# Shaping a minibinder against TsaE

The target is the tRNA threonylcarbamoyladenosine biosynthesis protein TsaE from Bacteroidota, and the starting design is a 74-residue minibinder that lays its second helix across it. All structures and outcomes here are computed predictions, untested by experiment.

Target sequence: MQIQEFHCPSLSELSETARQVLAYGKERTVWLFEGEMGAGKTTFIKALCGVLGVSQTVQSPTFALVNEYATQAGETVYHFDFYRIKSEIEALDLGVEEYFDSGAYCFVEWPSLIPNLWPPDALLVSIIPNPDDSRTIRVQS

Starting design: DLSYLNRIVVVELRDKKTGELIEEAESNVPTERNVKLMARHMVEEAKEKGIKDVETYRGTKADKELIKVEGLNQ

This is the structural model for those sequences.
């Protein structure tokens, strides 16, 4: 329905960009991150978690599909990375629908690997590298 | 304090014959579903590299000994 773009000139602007994107998208809990490997998906998710008040070290799950974090306000944030997923059945076995329905933020890397499971009101966040090494963050609601 | 370490799951992939550690992974989601998926993915990755004679072990960062993960198909 709506497309909003944000420009992130460098890593030094990352927290401010994340604050702006979060303010724009805060009514949606399930966020789907698109971008090539190396585009900065995990880095941006770390910045979003920082704005939300997560003090734990944020990193993509390695052999797991999900990590769990808590904000200073006591809210739960889930970080999914479906890169290693073998089928949507594994996401169902993990209970992904319960996470998406929980009311917690769910930041999802590689969402195209579970195309039939994401909720219809999920926020699509595309991270687009520019030639000058800046990033355009495209948010589609 | 110590509850933090009890919430961090550790899964180890070991050579079945020697017990030598091949790979280790951690997660802060301690559910049985997540632990079994971690172990399965570690075994599958090893298999893709030609490392087939393996077992996985699980516990938390607070545990002194890990327990064999059972029920993996492969």
């Amino acid at each position: 329905m709506q497309i909003q773009e944000f420009h992130c000139p460098s890593l030094s602007e990352l927290s401010e960009t994340a604050r702006q994107v979060l303010a724009y998208g805060k009514e949606r809990t399930v966020w789907l991150f698109e971008g090539e490997m190396g585009a900065g998906k995990t880095t941006f998710i770390k910045a979003l978690c920082g704005v939300l008040g997560v003090s734990q070290t944020v990193q993509s799950p390695t052999f797991a599909l999900v990590n769990e974090y808590a904000t200073q306000a006591g809210e739960t944030v889930y970080h999914f990375d479906f890169y290693r997923i073998k089928s949507e059945i594994e996401a169902l076995d993990l209970g992904v629908e319960e996470y998406f329905d929980s009311g917690a933020y769910c930041f999802v890397e590689w969402p195209s690997l579970i195309p039939n499971l994401w909720p219809p009101d999920a926020l699509l966040v595309s991270i687009i590298p520019n030639p000058d090494d800046s990033r355009t963050i495209r948010v589609q609601s | 304090d110590l509850s933090y370490l009890n919430r961090i799951v550790v899964v180890e992939l070991r050579d079945k014959k020697t017990g030598e550690l091949i790979e280790e992974a951690e997660s802060n989601v301690p559910t049985e579903r997540n632990v079994k998926l971690m172990a399965r993915h570690m075994v599958e990755e090893a298999k893709e590299k030609g490392i087939k004679d393996v077992e996985t072990y699980r516990g938390t960062k607070a545990d002194k000994e890990l327990i064999k993960v059972e029920g993996l198909n492969q």

Binder Met38, His41, Met42 and Glu45 on helix 2 gather around target Phe63, joined by Glu23 and Ala25 from the binder's strand 2. Binder Arg33 and Leu37 rest on target Leu94, and the binder loop carrying Asn28 and Val29 follows the target strand from Val66 to Glu68. Salt bridges link binder Arg7, Arg40, Glu45 and Glu48 to target Glu68, Glu90, Arg84 and Lys86, respectively.

Every change is made in the binder. Each design is built from, and compared with, the best so far, called the incumbent.

## Helix 2 and the neighbouring strand

Q: Is the design with Ala25Pro, Asn34Ser and Met38Pro worth pursuing for binding?

A: No, it is predicted to bind worse. Binder Ala25 and Met38 both lie against target Phe63 beforehand, and afterwards the binder cannot be placed reliably. Proline lacks a backbone amide hydrogen and may disturb both strand and helix, though the changes cannot be judged separately.

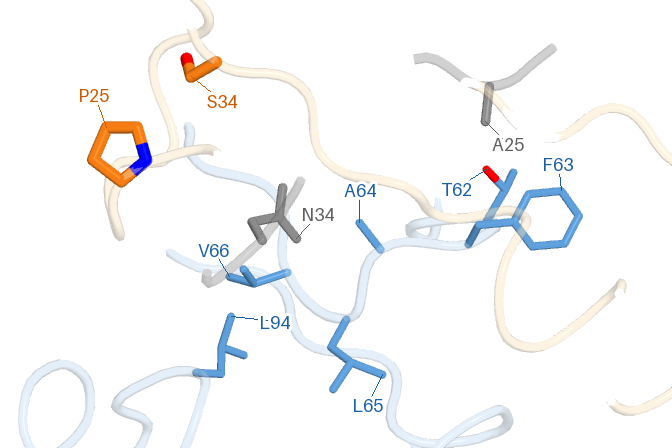
Asn34Ser and Ala25Pro are laid onto the earlier pose near target Phe63, Leu65 and Leu94, with old side chains gray, new ones orange and target residues blue. These views use one predicted model apiece and draw its polar contacts as dashes; a bond that most other predictions lack is treated as absent in the text.

Q: Should I expect His41Asn to boost binding?

A: No, expect about the same binding. The smaller asparagine keeps the hydrogen bond to the target's Phe63 backbone but gives up target Leu65 and Glu90, which suggests that histidine's longer reach is dispensable. The starting design remains the incumbent.

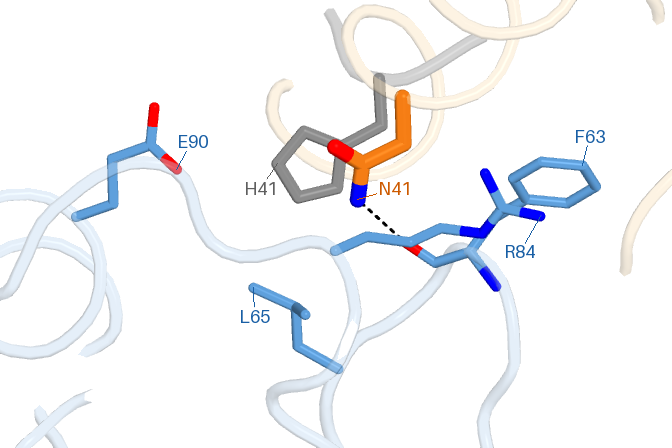
His41Asn is shown with target Phe63, Leu65, Arg84 and Glu90.

Q: If Arg33Met and Glu44Thr are made, is the result a stronger or weaker binder?

A: Stronger, by prediction, and both changes carry forward. Binder Met33 still touches target Asp93, without arginine's hydrogen bond to its backbone. Binder Thr44 settles against target Lys86, which the glutamate only grazes. These contacts do not readily explain the gain.

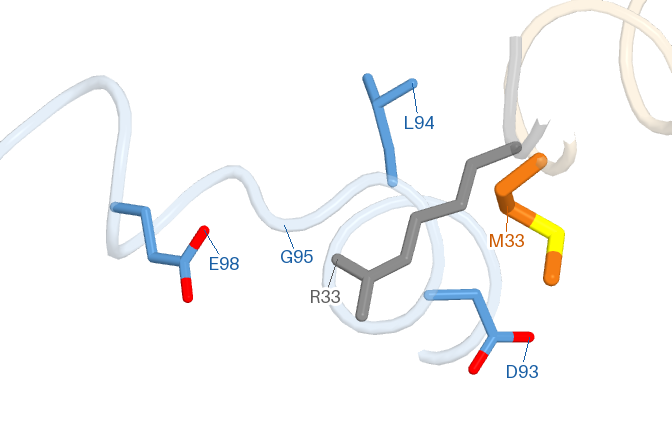
Arg33Met is shown with target Asp93 and Leu94.

Q: How does the design with Glu23Ile and His41Asn fare against the target, compared with the incumbent?

A: It fares better in prediction and becomes the incumbent. Binder Ile23 offers target Phe63 a hydrocarbon in place of an acid, binder Asn41 keeps its backbone bond, and binder Asn34 gains a hydrogen bond to the target's Leu65 backbone. His41Asn alone is neutral in the starting design, so isoleucine plausibly helps, though the pair may act together.

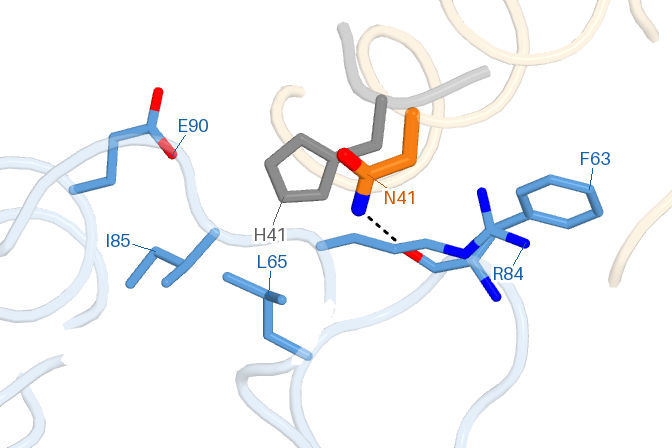
His41Asn appears beside target Phe63, Arg84 and Glu90.

## Around target Leu65, Glu90 and Leu94

Q: If you try Asn34Asp, Leu37Phe and Arg40Gly, what outcome for binding do you anticipate?

A: A steep predicted decline, with no dependable placement. Glycine removes the salt bridge to target Glu90 and may loosen helix 2, while aspartate lacks asparagine's hydrogen-bond donor beside the target backbone. Any of the changes could contribute.

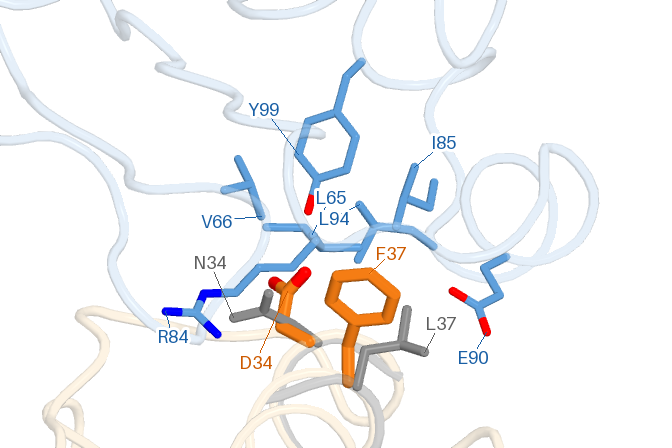
Asn34Asp and Leu37Phe are laid onto the earlier pose near target Leu65, Glu90 and Leu94.

Q: Is the combination of Asn28Leu, Leu37Phe and Glu45Asp deleterious to binding?

A: Yes, it is predicted to be deleterious. Binder Phe37 and Asp45 keep their predecessors' partners, but Leu28 in the binder loop trades a hydrogen bond to the target's Glu68 backbone for packing against target Glu68 and Tyr69. That lost bond is one possible cause.

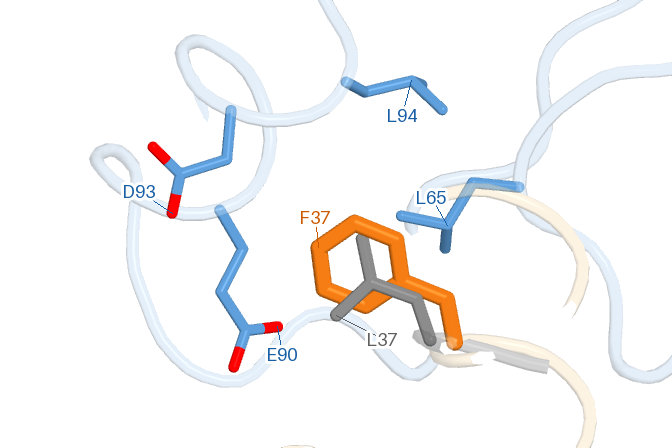
Leu37Phe is shown with target Leu65, Glu90 and Leu94.

Q: Is the Asn34Phe design worth pursuing for binding?

A: No, its computed binding is worse. The ring nestles among target Leu65, Val66, Leu94 and Tyr99, but the hydrogen bond to the target's Leu65 backbone disappears. Extra hydrophobic contact apparently fails to repay the loss of a polar partner for that backbone.

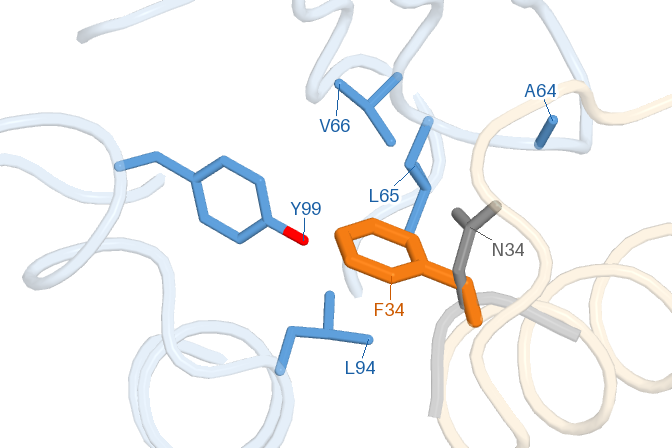
Asn34Phe is shown with target Leu65, Val66, Leu94 and Tyr99.

Q: Should I expect Asn34Glu with Met42Ile to boost binding?

A: No, expect a large decline, with the binder's position left uncertain. Glutamate brings length and charge to the site beside target Leu65. Isoleucine, branched close to the backbone, may fit against target Phe63 less easily than flexible methionine. Neither effect is isolated.

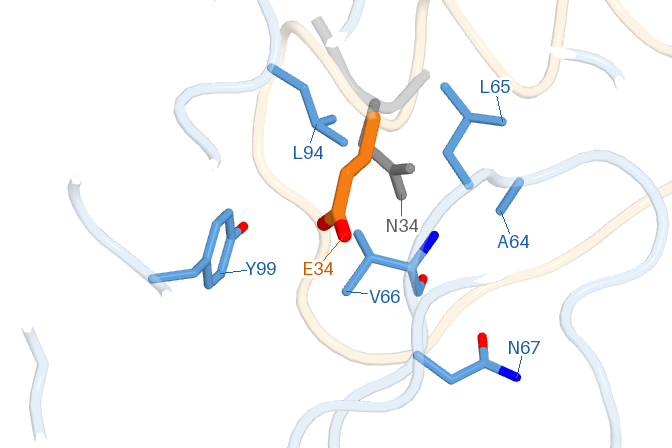
Asn34Glu is laid onto the earlier pose near target Leu65, Val66 and Leu94.

Q: With Met33Leu, Leu37Phe and Met42Arg, would you call the result a stronger or weaker binder?

A: Much weaker, by prediction, and no trustworthy arrangement emerges. The changes at binder positions 33 and 37 reshape side chains that rest on target Leu94. Arginine puts a charge where methionine covers target Phe63, a plausible but unproven mismatch.

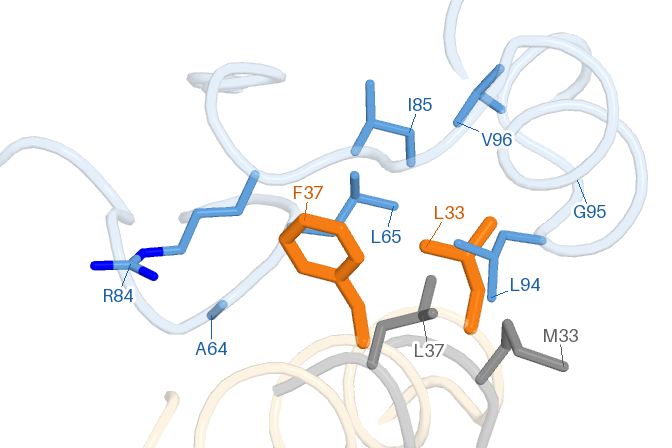
Leu37Phe and Met33Leu are shown with target Leu65, Ile85 and Leu94.

Q: How does the design with Asn28Gln, Arg40Lys and Glu45Pro fare beside the incumbent?

A: It fares far worse in prediction, and its placement is unreliable. Proline removes the salt bridge to target Arg84 and may distort helix 2. The other changes preserve the chemistry but alter the reach toward target Glu68 and Glu90, so they may share the cost.

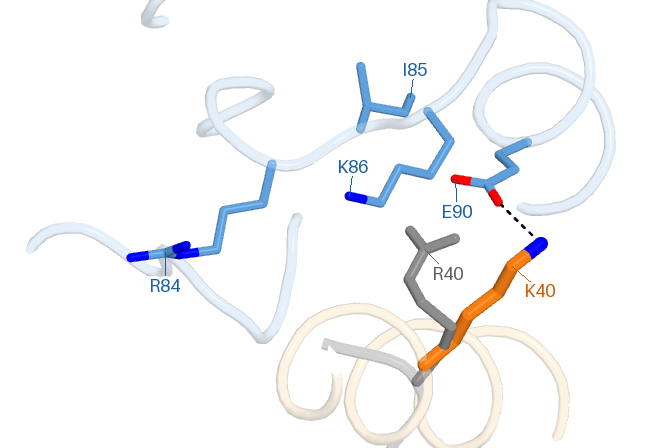
Arg40Lys is shown with target Lys86 and Glu90.

Q: What do you anticipate for binding from Asn34Glu, Leu37Tyr and Met38Ile?

A: Essentially no predicted change, so the incumbent stays. Binder Glu34 retains the bond to the target's Leu65 backbone, and binder Ile38 still covers target Phe63 and Ala64. Binder Tyr37 adds a hydrogen bond to the target's Ile85 backbone, while binder Thr44 loses one to target Lys86. In this company, both an acid at 34 and a ring at 37 appear tolerable.

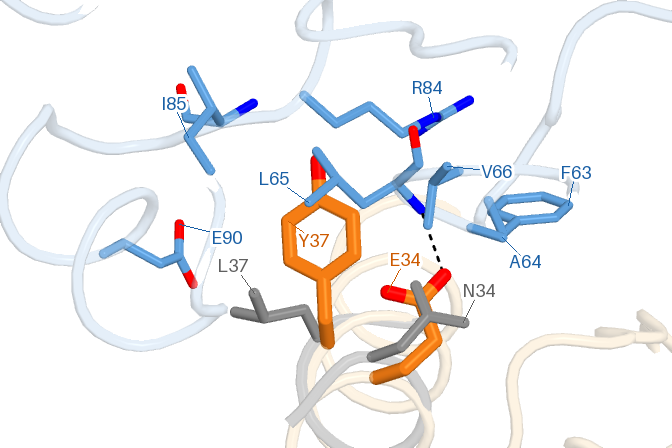
Leu37Tyr and Asn34Glu are shown with target Ala64, Leu65 and Ile85.

Q: Is Leu37Val deleterious to binding?

A: No, it is predicted to be neutral, and the incumbent stands. The shorter valine holds on to target Leu65 but releases target Glu90 and Leu94. Binder Met33 and Leu72 now meet that glutamate, perhaps compensating.

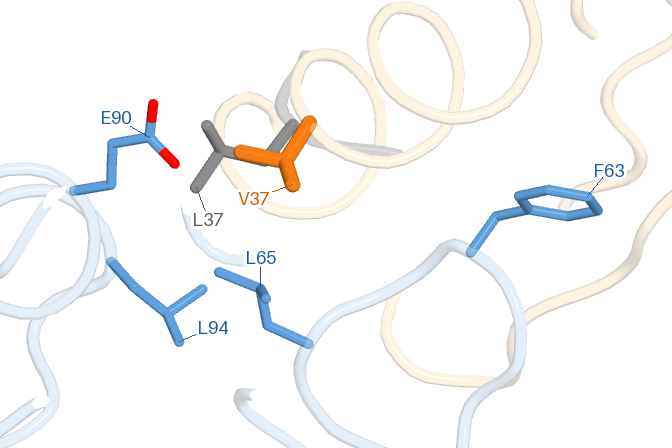
Leu37Val is shown with target Leu65, Glu90 and Leu94.

## The binder loop and the helix beside target Lys86

Q: Is the Val29Leu design worth pursuing for binding?

A: Yes, it is predicted to bind better and becomes the incumbent. From the binder loop, leucine keeps target Val66 and Glu68 and extends to target Tyr78 and Tyr99. Binder Asn34 also gains a hydrogen bond to the target's Val66 backbone. The longer side chain probably fills an aromatic patch beyond valine's reach.

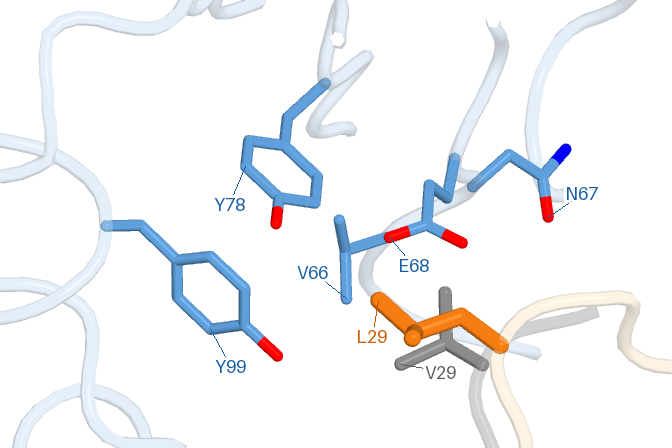
Val29Leu is shown with target Val66, Tyr78 and Tyr99.

Q: Should I expect Thr44Asp to boost binding?

A: No, expect a decline. Aspartate forms a salt bridge with target Lys86, which the incumbent's threonine only brushes, so the contacts do not explain the result. In general, charge pairing can bring little benefit because both partners must shed water.

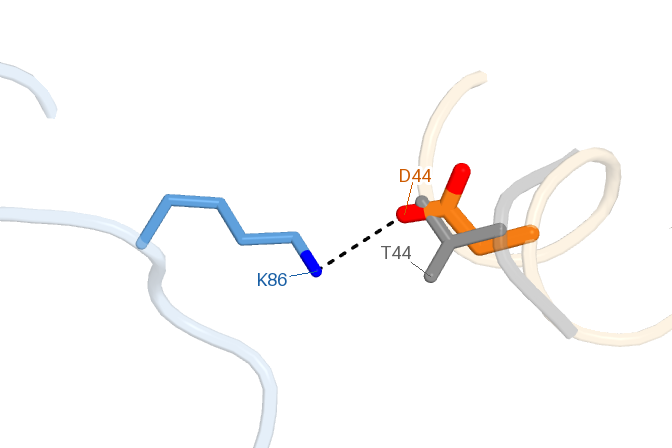
Thr44Asp is shown with target Lys86.

Q: If Leu29Trp and Leu37Phe are made, is the binder stronger or weaker?

A: Far weaker, as modelled. Binder Trp29 hydrogen-bonds to target Tyr99 but leaves target Tyr78, while binder Phe37 leaves target Glu90 and spreads toward target Ala64, Ile85 and Leu94. Binder Asn34 loses its bond to target Val66. Together, the rings may nudge the binder out of its close fit.

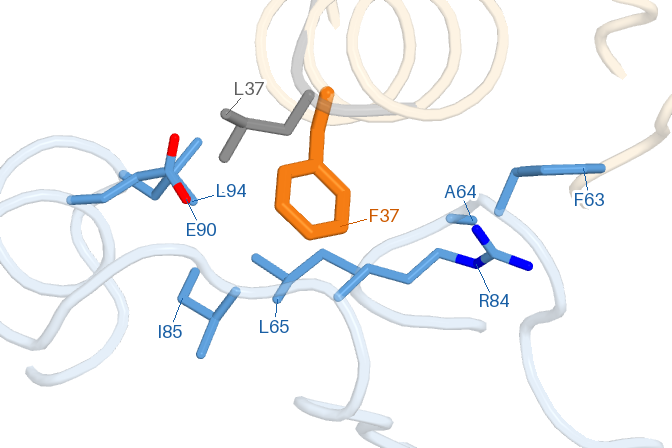
Leu37Phe appears among target Ala64, Leu65, Arg84, Ile85 and Leu94.

Q: How does the design with Leu37Val, Thr44Asp and Thr56Val compare with the incumbent?

A: It fares better in prediction, and all three changes carry forward. Binder Val37 touches target Leu65, binder Met33 takes over its contact with target Glu90, and binder Asp44 pairs with target Lys86. Val56, on binder strand 3, makes no lasting target contact but may steady the fold, since valine suits strands. The other two do not help singly, yet Thr56Val is never tried alone, so the credit belongs to the combination.

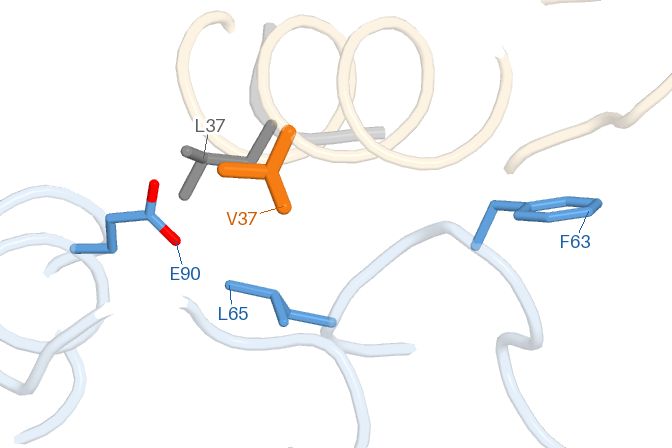
Leu37Val appears with target Phe63, Leu65 and Glu90.

## Contacts with the target's backbone

Q: If you try Asn28Lys, what outcome for binding do you anticipate?

A: A large predicted decline. Lysine abandons the hydrogen bond to the target's Glu68 backbone, instead bonding to the backbone of target Thr57 and leaning on target Tyr69. As with leucine here, the loss suggests that the short amide helps pin the binder loop to the target strand.

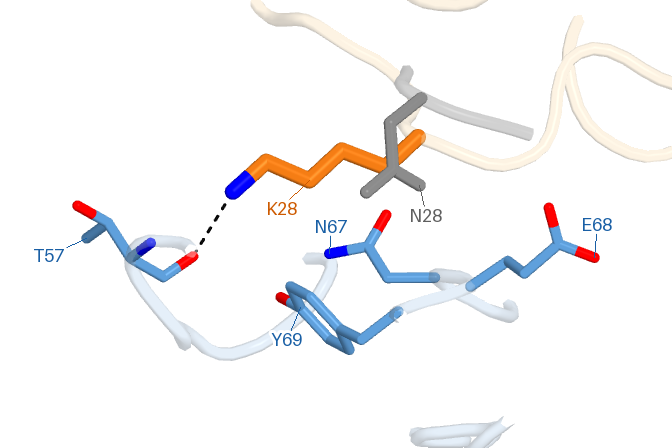
Asn28Lys is shown with target Thr57, Glu68 and Tyr69.

Q: Is Asn41Gln with Glu45Leu deleterious to binding?

A: Yes, severely so in prediction, leaving no credible docking position. Both original residues touch target Phe63 and Arg84. Glutamine may overshoot the backbone hydrogen bond, and leucine cannot form the salt bridge, but their shares of the loss are unknown.

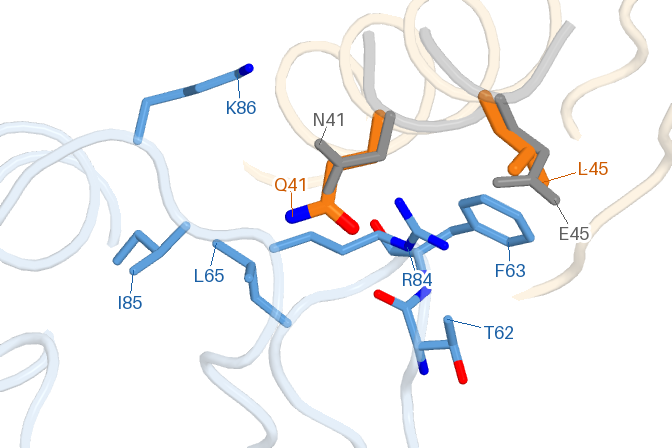
Asn41Gln and Glu45Leu are shown with target Phe63 and Arg84.

Q: Is the design with Asn34Met and Arg40Tyr worth pursuing for binding?

A: No, it is predicted to bind far worse, and where it sits is unclear. Methionine cannot reproduce asparagine's bonds to the backbone of target Leu65 and Val66, and tyrosine offers target Glu90 no positive charge. Either loss could matter.

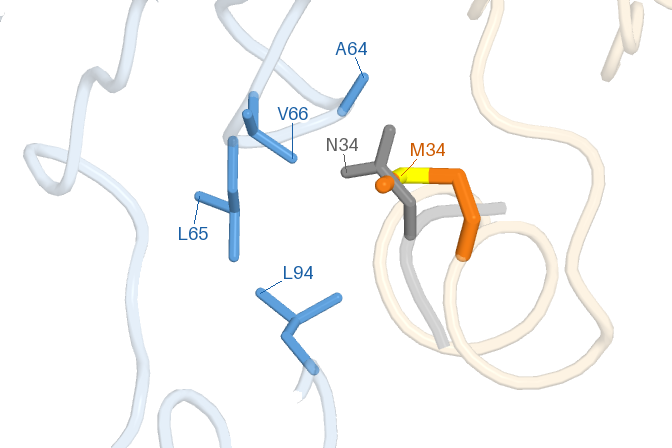
Asn34Met is shown with target Leu65, Val66 and Leu94.

## The whole interface

The best design overall carries Glu23Ile, Val29Leu, Arg33Met, Leu37Val, His41Asn, Glu44Asp and Thr56Val. It is predicted to bind far better than the starting design, with a confidently modelled interface.

Final design: DLSYLNRIVVVELRDKKTGELIIEAESNLPTEMNVKVMARNMVDEAKEKGIKDVEVYRGTKADKELIKVEGLNQ

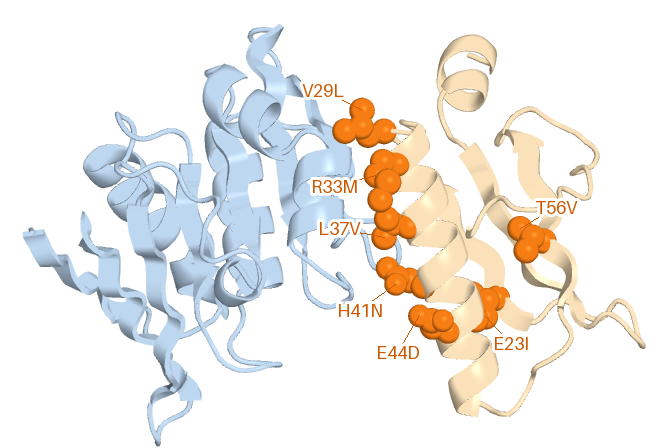
The whole final complex shows the target in pale blue and the binder in pale orange, with side chains that differ from the start as orange spheres.

The predictions favor nonpolar cover for the target's hydrophobic residues: binder Ile23, Met38 and Met42 around target Phe63, binder Leu29 against target Val66, Tyr78 and Tyr99, and binder Met33 on target Leu94. Valine or leucine at binder position 37 serves for target Leu65. Of these choices, only leucine at 29 shows a gain as a lone change.

They also favor short amides facing the target's backbone, with binder Asn28 bonding to target Glu68, binder Asn34 to target Leu65 and Val66, and binder Asn41 to target Phe63, where histidine does comparably. Alongside, binder Arg40 and Glu45 complement the charges of target Glu90 and Arg84. Binder Asp44 pairs with target Lys86 but is favored only in combination.

The predictions argue against hydrophobic replacements for binder Asn28 or Asn34, lysine at 28, prolines in the contacting helix or strand, and giving up binder Arg40, Met42 or Glu45, although most of that evidence comes from grouped changes. Every design with phenylalanine at binder position 37 loses ground, but it never appears alone and tyrosine is tolerated once, so size by itself is an unlikely explanation. Above all, the predictions favor added packing that leaves the hydrogen bonds to the target's backbone intact.